Scientist: The site on this DUF1871 domain-containing protein from Prevotellaceae mixes greasy leucines and prolines with charged side chains and polar loop backbone. How does a 93-residue minibinder cover the oily parts while satisfying the polar ones?

The target is: MKEFYKRINLILANWNPLSIPKNTAEVEYLHYIPIIISLCNSKKKLESYLIKISLEMGLPRNKRLLKEISRIVNDIIKESLEQK

The starting binder is: GESVEEQIKHNVKGKFDYYGIDDDEIANKIVKEIMKEVDKAGDLDEERMAEILEKVLKKVQEKTEDEEINEDLRKILENPHFIRILYRIVANQ

Structure prediction before any mutation:
Amino acid sequence: MKEFYKRINLILANWNPLSIPKNTAEVEYLHYIPIIISLCNSKKKLESYLIKISLEMGLPRNKRLLKEISRIVNDIIKESLEQK
Amino acid sequence: GESVEEQIKHNVKGKFDYYGIDDDEIANKIVKEIMKEVDKAGDLDEERMAEILEKVLKKVQEKTEDEEINEDLRKILENPHFIRILYRIVANQ
Repeated sequence: MKEFYKRINLILANWNPLSIPKNTAEVEYLHYIPIIISLCNSKKKLESYLIKISLEMGLPRNKRLLKEISRIVNDIIKESLEQK
Repeated sequence: GESVEEQIKHNVKGKFDYYGIDDDEIANKIVKEIMKEVDKAGDLDEERMAEILEKVLKKVQEKTEDEEINEDLRKILENPHFIRILYRIVANQ
């Protein structure tokens, strides 16, 4: 669990949709992770959640955001499948 | 590393990239006005930062005639997560 949590945080901090300094990015997205973990069994639900929080962050719902979220969803699901 | 001003500039330009706003003069103006208000502010918290950003938004919109850009600027500068992030950048320095 701790290692999976850390790997998801790395994915979110590297994505860094708020464009903040790296040391801040490593802590800014932590509070989203419990829900992300709970949704890892459904690509559709995870994608919807990431869209929802991105819009709350002030990002526009456009092709760039949706493409990035699709990539992030795939990365997170790949990490979740590597958990045993 | 990066100064407070450079960190704020990076954040603002990142948001502009997402919105497709290709206007460095507007971005630089926003950063400059934020720094003016931050430099003269006393104790700073998230509510004070929100007041600063509302003031900056009005100043920038006064000179911007593009209604689409003005709507996008409002979405950026009034967003609670943006306000919190800017406050954290300033408070951590």

Colleague: All the structures and binding effects here are computed, not measured. The starting design has no reliably predicted position on the target, and each new design is built from the running best and compared with it.

Scientist: What does K15R, in the binder's first helix, do to the strength of the complex?

Colleague: It strengthens it, by prediction, and becomes the running best. The binder now settles into place, with R15 hydrogen-bonded to the backbone of target M57. Arginine keeps lysine's charge, but its broader set of donors may reach that backbone more easily.

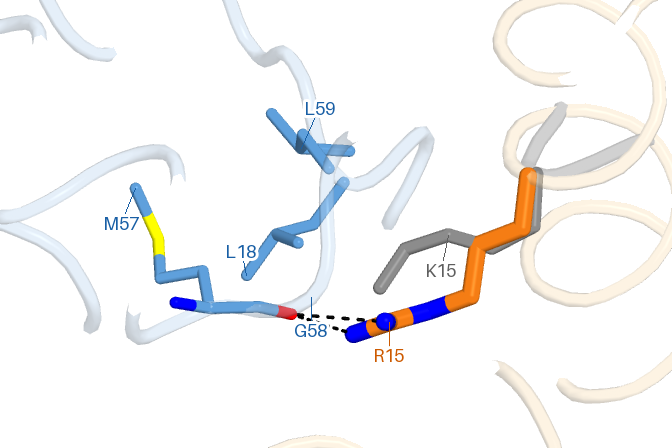
K15R beside target L18, M57, G58 and L59, with the old side chain gray, the new one orange and target residues blue. The close-ups each come from a single predicted structure, whose polar contacts are dashed; the text follows the consensus of the predictions, so the two can differ.

Scientist: Should I expect Y18L in helix 1, together with H81F in helix 5, to leave binding intact or change it?

Colleague: Expect a change, much for the worse. Binder Y18 lies against target P17, L59, P60, R64, L65 and E68 and hydrogen-bonds to E68, while binder H81 touches target L18 and M57 and bonds to E28. Neither replacement side chain can hydrogen-bond, and the binder loses its defined placement. The two mutations' effects can't be separated.

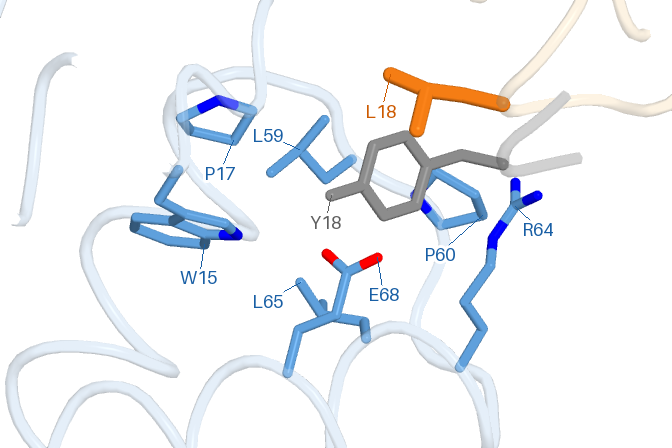
Y18L with target W15, P17, L59, P60, R64, L65 and E68.

Scientist: Describe the binding consequence of N79Y, in a binder loop.

Colleague: Decline, as predicted. N79 hydrogen-bonds to the backbone of target E56, whereas with tyrosine no dependable arrangement emerges. A long ring probably can't reproduce the short amide's geometry.

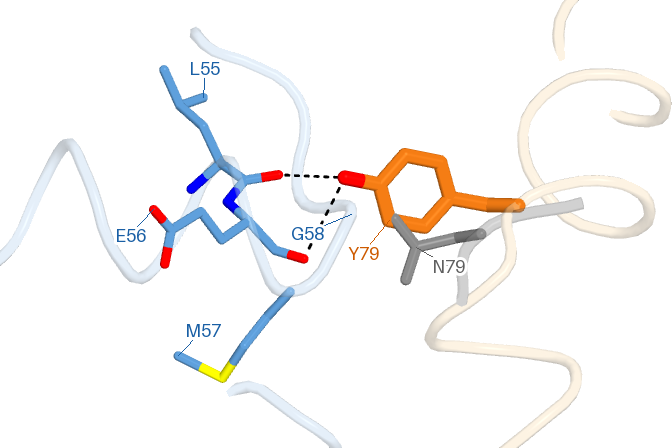
N79Y near target L55, E56, M57 and G58.

Scientist: How does Y18I with I85V affect the strength of the complex?

Colleague: It greatly weakens the modelled complex, whose arrangement becomes uncertain. Isoleucine lacks Y18's flat ring and hydroxyl, and valine shortens a helix 5 side chain that rests on target L18 and E28. Either loss could contribute.

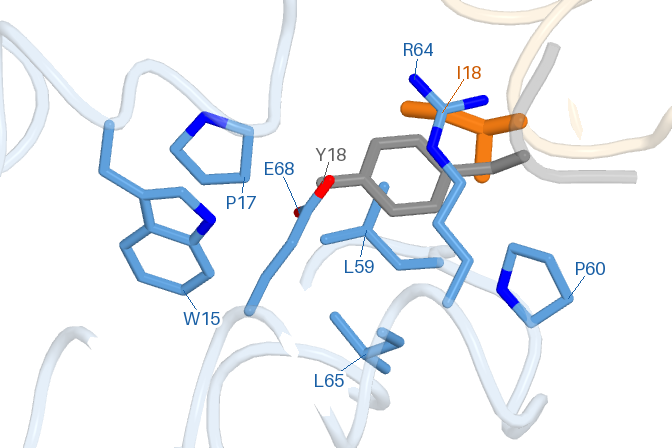
Y18I amid target W15, P17, L59, P60, R64, L65 and E68.

Scientist: Does N11Q, in helix 1, leave binding intact?

Colleague: It changes predicted binding for the better and is carried forward. The longer amide bonds to the backbone of target S19 instead of L18, perhaps a more comfortable reach. Yet binder Q7 loses target P21, R15 loses its bond to target M57, and Y18 loses target P17, so contacts alone don't explain the gain.

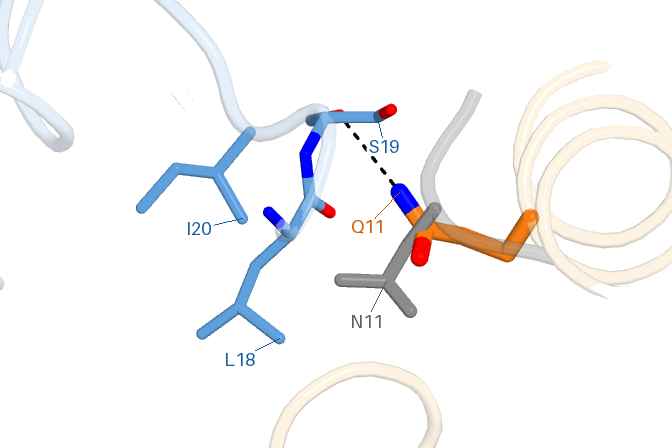
N11Q alongside target L18, S19 and I20.

Scientist: What follows from Y18A?

Colleague: Decline, in the predictions. The backbone bond to target N62 survives, but alanine gives up the bond to E68 and the contacts with L59, P60, R64 and L65. Binder R15 gains a bond to target L18's backbone and binder D17 pairs with target R64, apparently without making up for the ring.

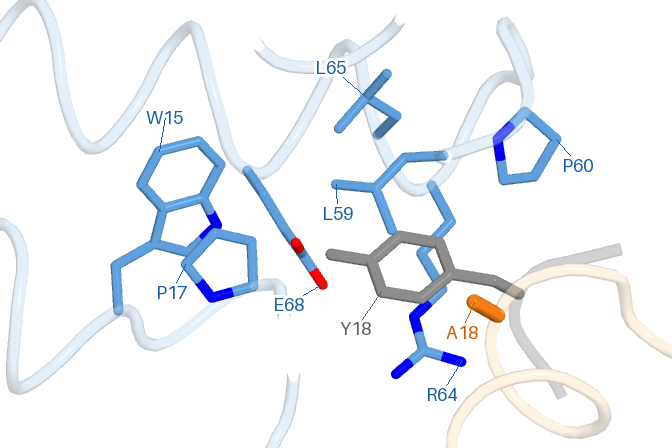
Y18A facing target W15, P17, L59, P60, R64, L65 and E68.

Scientist: What do Y18L and N79R together do to the complex?

Colleague: They are predicted to weaken it sharply, leaving no trustworthy placement. Leucine can't supply Y18's bond to target E68, and arginine is much longer than N79, which bonds to target E56's backbone and nestles against G58. Both sites may suffer.

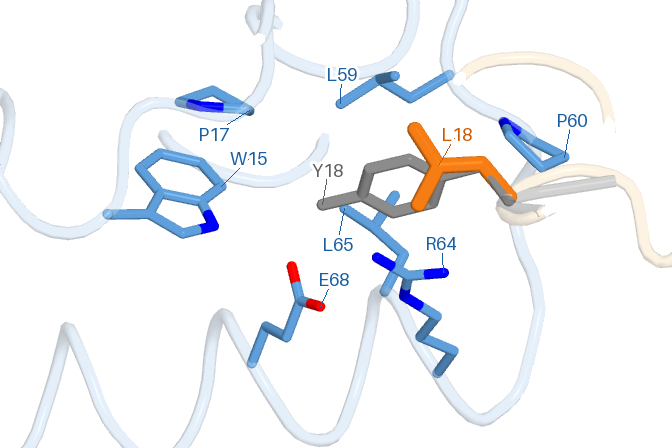
Y18L laid onto the earlier design's pose, with target W15, P17, L59, P60, R64, L65 and E68.

Scientist: Should I expect H81Y to change binding?

Colleague: Yes, the expected change is for the better, giving a new running best. In the preceding one, H81 contacts only target M57. Tyrosine spreads across target L18, E56 and M57 and hydrogen-bonds to Y32. A larger ring with a polar tip seems to suit this mixed surface, although binder Y18 slips off target L65.

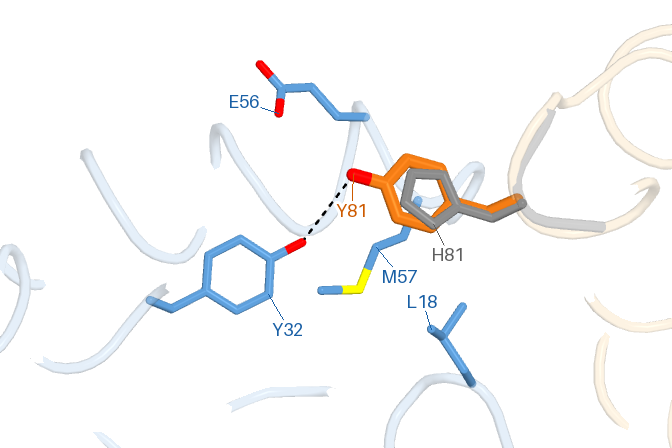
H81Y among target L18, Y32, E56 and M57.

Scientist: How would you sum up N79F?

Colleague: A steep predicted decline. Phenylalanine can't replace N79's bond to target E56's backbone, and the binder no longer docks convincingly. As with tyrosine, a ring may be too bulky beside target G58.

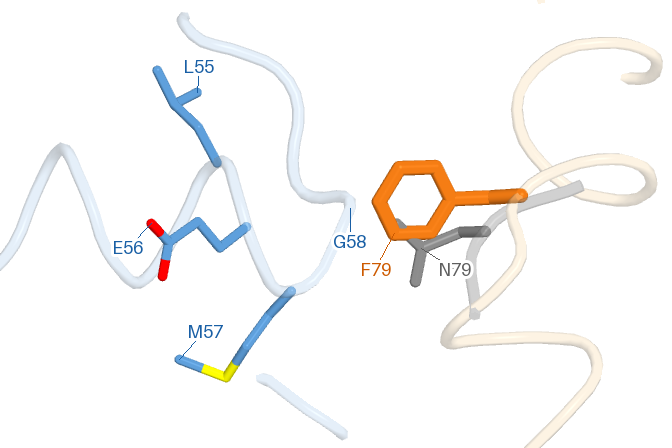
N79F next to target L55, E56, M57 and G58.

Scientist: What does H10Q, in helix 1, do to binding strength?

Colleague: It lowers it, by prediction. H10 only grazes target S19, and glutamine makes no lasting contact. So small a difference doesn't readily explain the result.

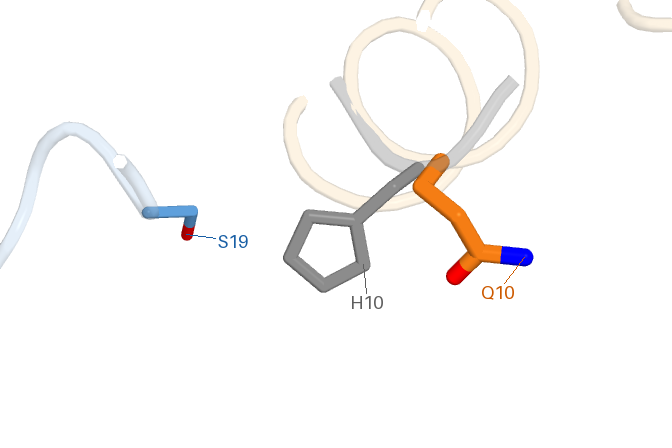
H10Q near target S19.

Scientist: Will I89L, in helix 5, leave binding intact?

Colleague: No, computed binding gets worse. Neither side chain touches the target consistently, so the contacts offer no reason.

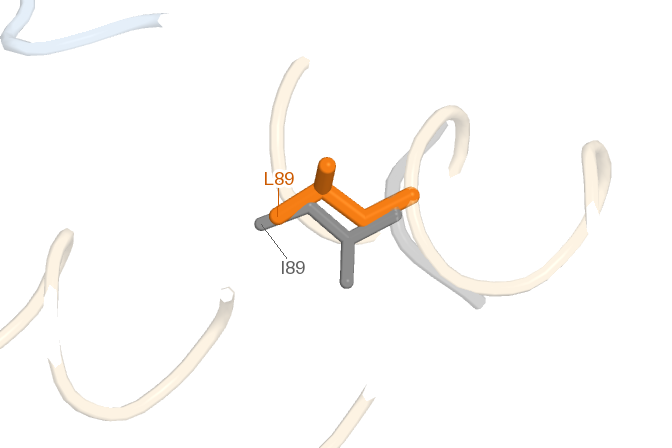
I89L, with no target residue close enough to be drawn.

Scientist: And a verdict on Q11V combined with I89L?

Colleague: Improvement, by prediction, and both are kept. Q11's bonds to the backbone of target L18 and S19 give way to V11 resting on I20, while L89 meets target P21. Binder Q7, R15 and Y18 regain target P21, M57 and L65, respectively, though Y81 loses target E56 and I85 loses target I20. Since I89L alone does worse, valine appears necessary for the gain, perhaps seating both helices against this greasy loop. It isn't tested alone, however.

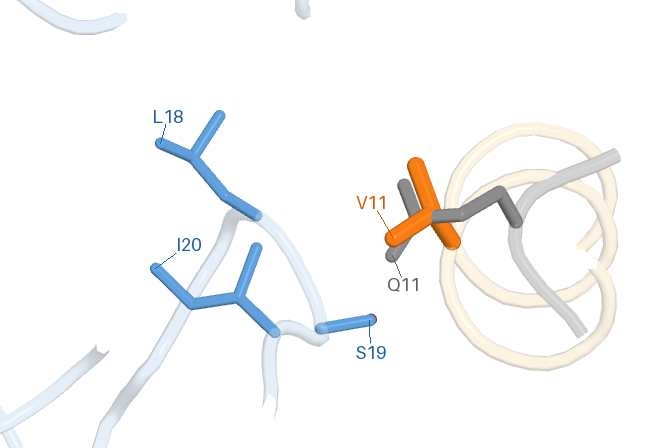
Q11V beside target L18, S19 and I20.

Scientist: What happens to the strength of the complex with H10Q and R15W?

Colleague: It drops in the predictions. Q10 bonds to the backbone of target S19 and I20, and W15 bonds to and leans on target L18, but R15's hold on target M57 and L59 goes. Binder N79 shifts from target E56 and G58 to M57, and Y81 loses its bond to target Y32. The new bonds seem to come at the expense of established ones, though neither mutation can be singled out.

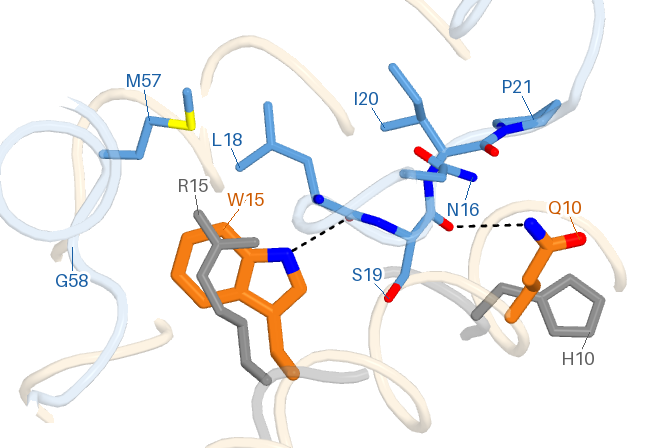
R15W and H10Q with target N16, L18, S19, I20, P21, M57 and G58.

Scientist: Should G1S, at the binder's N-terminus, with A27E in helix 2, change binding?

Colleague: They should leave it about intact, and the running best stays. Neither position has a steady target contact before or after. R15's bond to target M57 disappears without notable predicted cost.

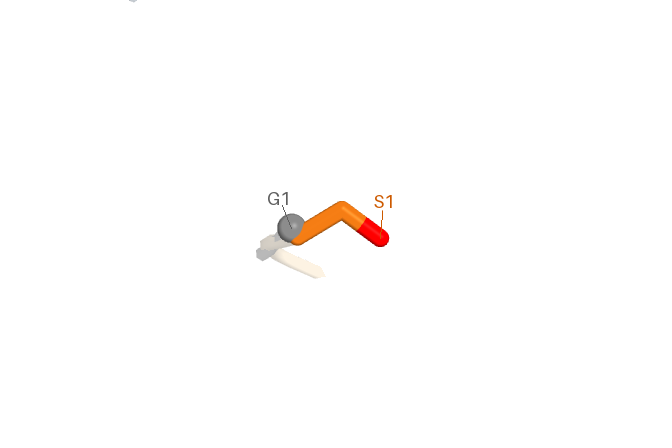
G1S, with no target residue near enough to show.

Scientist: Give me a word for Y18A on the present running best.

Colleague: Decline, computationally. Here Y18 bonds to target W15 and E68 and covers P17, L59, P60, R64, L65 and E68. Alanine retains just the backbone bond to target N62. Binder Y81 and I85 pick up target E56 and I20, respectively, but that seems poor compensation for vacating this patch.

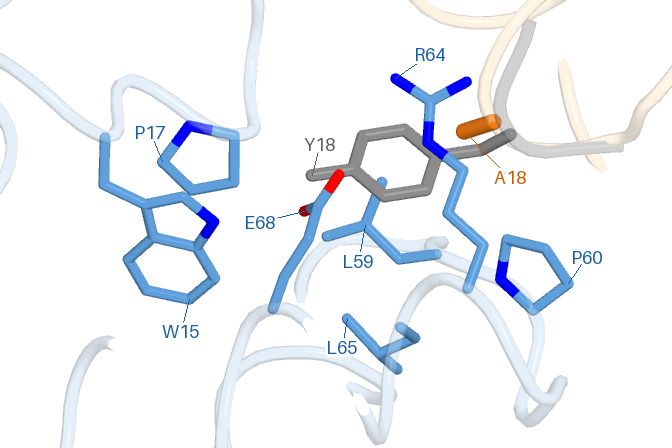
Y18A opposite target W15, P17, L59, P60, R64, L65 and E68.

Scientist: What does H10D do to the strength of the complex?

Colleague: Nothing notable is predicted, and it isn't adopted. Aspartate, like histidine, only brushes target S19. That fits a peripheral position, though it leaves glutamine's poorer showing unexplained.

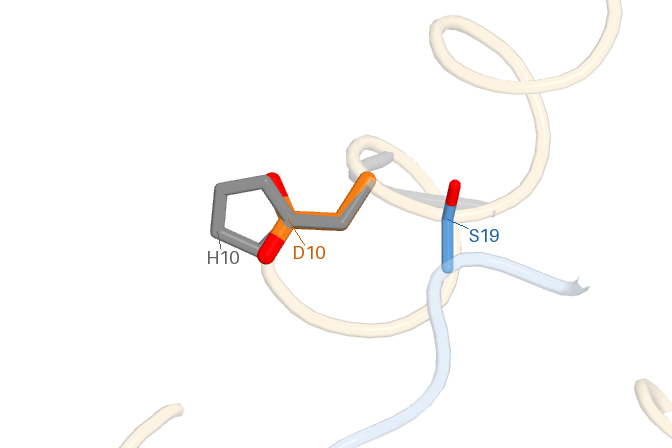
H10D close to target S19.

Scientist: Do R15L and D17P, both in helix 1, leave binding intact?

Colleague: They change predicted binding greatly, for the worse. Leucine loses R15's bond to target M57 and only skims target L18 and L59. Proline loses D17's backbone bond to target R64 and may distort the helix. Binder Y18 also leaves target P17, and N79 leaves target E56 and G58, while I85 gains target E28. The disturbance spreads, and either mutation could be responsible.

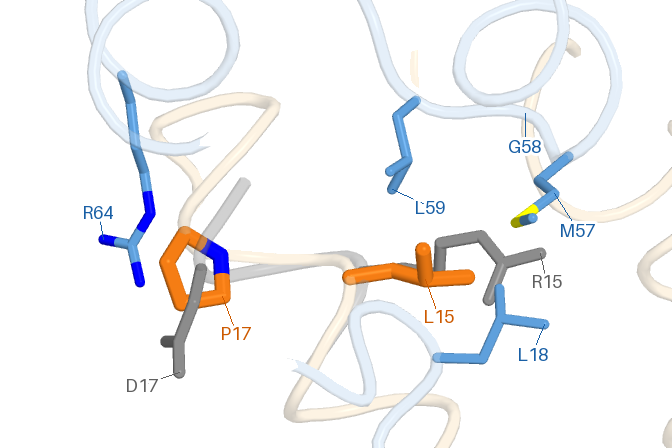
R15L and D17P with target L18, M57, G58, L59 and R64.

Scientist: Briefly, what is the consequence of V11F with Y18Q?

Colleague: A large predicted decline. F11 touches target L18 as well as I20, but Q18 keeps only target L59 and the backbone bond to N62. Binder R15 loses its bond to target M57 and N79 loses target G58, although D17 gains a salt bridge to target R64 and Y81 reaches target E56. Losing the tyrosine plausibly hurts, and phenylalanine's bulk may add to that.

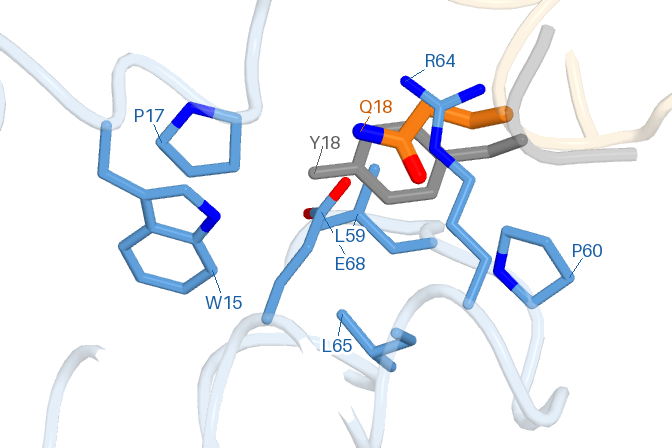
Y18Q with target W15, P17, L59, P60, R64, L65 and E68.

Scientist: Which design is best overall?

Colleague: The one carrying K15R, H81Y, I89L and valine at position 11. It is predicted to bind far better than the start, with a confidently modelled interface.

Its sequence is: GESVEEQIKHVVKGRFDYYGIDDDEIANKIVKEIMKEVDKAGDLDEERMAEILEKVLKKVQEKTEDEEINEDLRKILENPYFIRILYRLVANQ

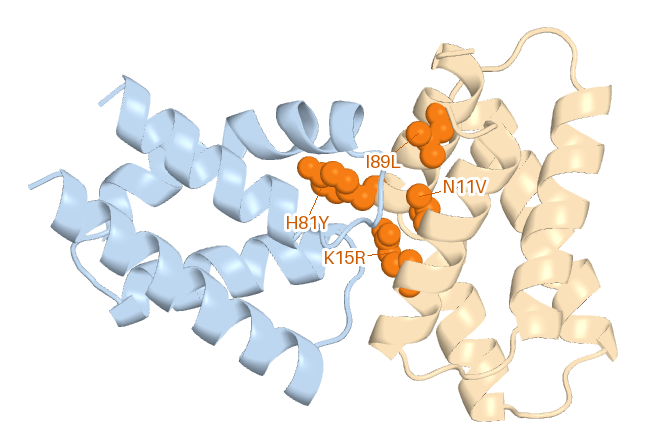
The whole final complex, with the target pale blue, the binder pale orange and side chains that differ from the start as orange spheres.

Scientist: So what does this target want from a binder?

Colleague: The predictions favor tyrosines that cover nonpolar surface while hydrogen-bonding. Binder Y18 spans target P17, L59, P60 and L65 and bonds to W15 and E68; binder Y81 covers target L18 and M57 and bonds to Y32. They also favor polar side chains that reach target backbone: R15 to M57 and the compact N79 to E56. Aliphatic V11 and L89, as a pair, suit target I20 and P21.

Around these, binder Q7 meets target P21, D17's backbone bonds to target R64, Y19 engages target G58 and P60, I85 rests on target L18, and R88 forms a salt bridge with target E28, though these roles aren't tested singly. The predictions argue against replacing Y18, putting rings at binder position 79 or using glutamine at 10 and, less conclusively, against hydrophobic residues at 15 or proline at 17.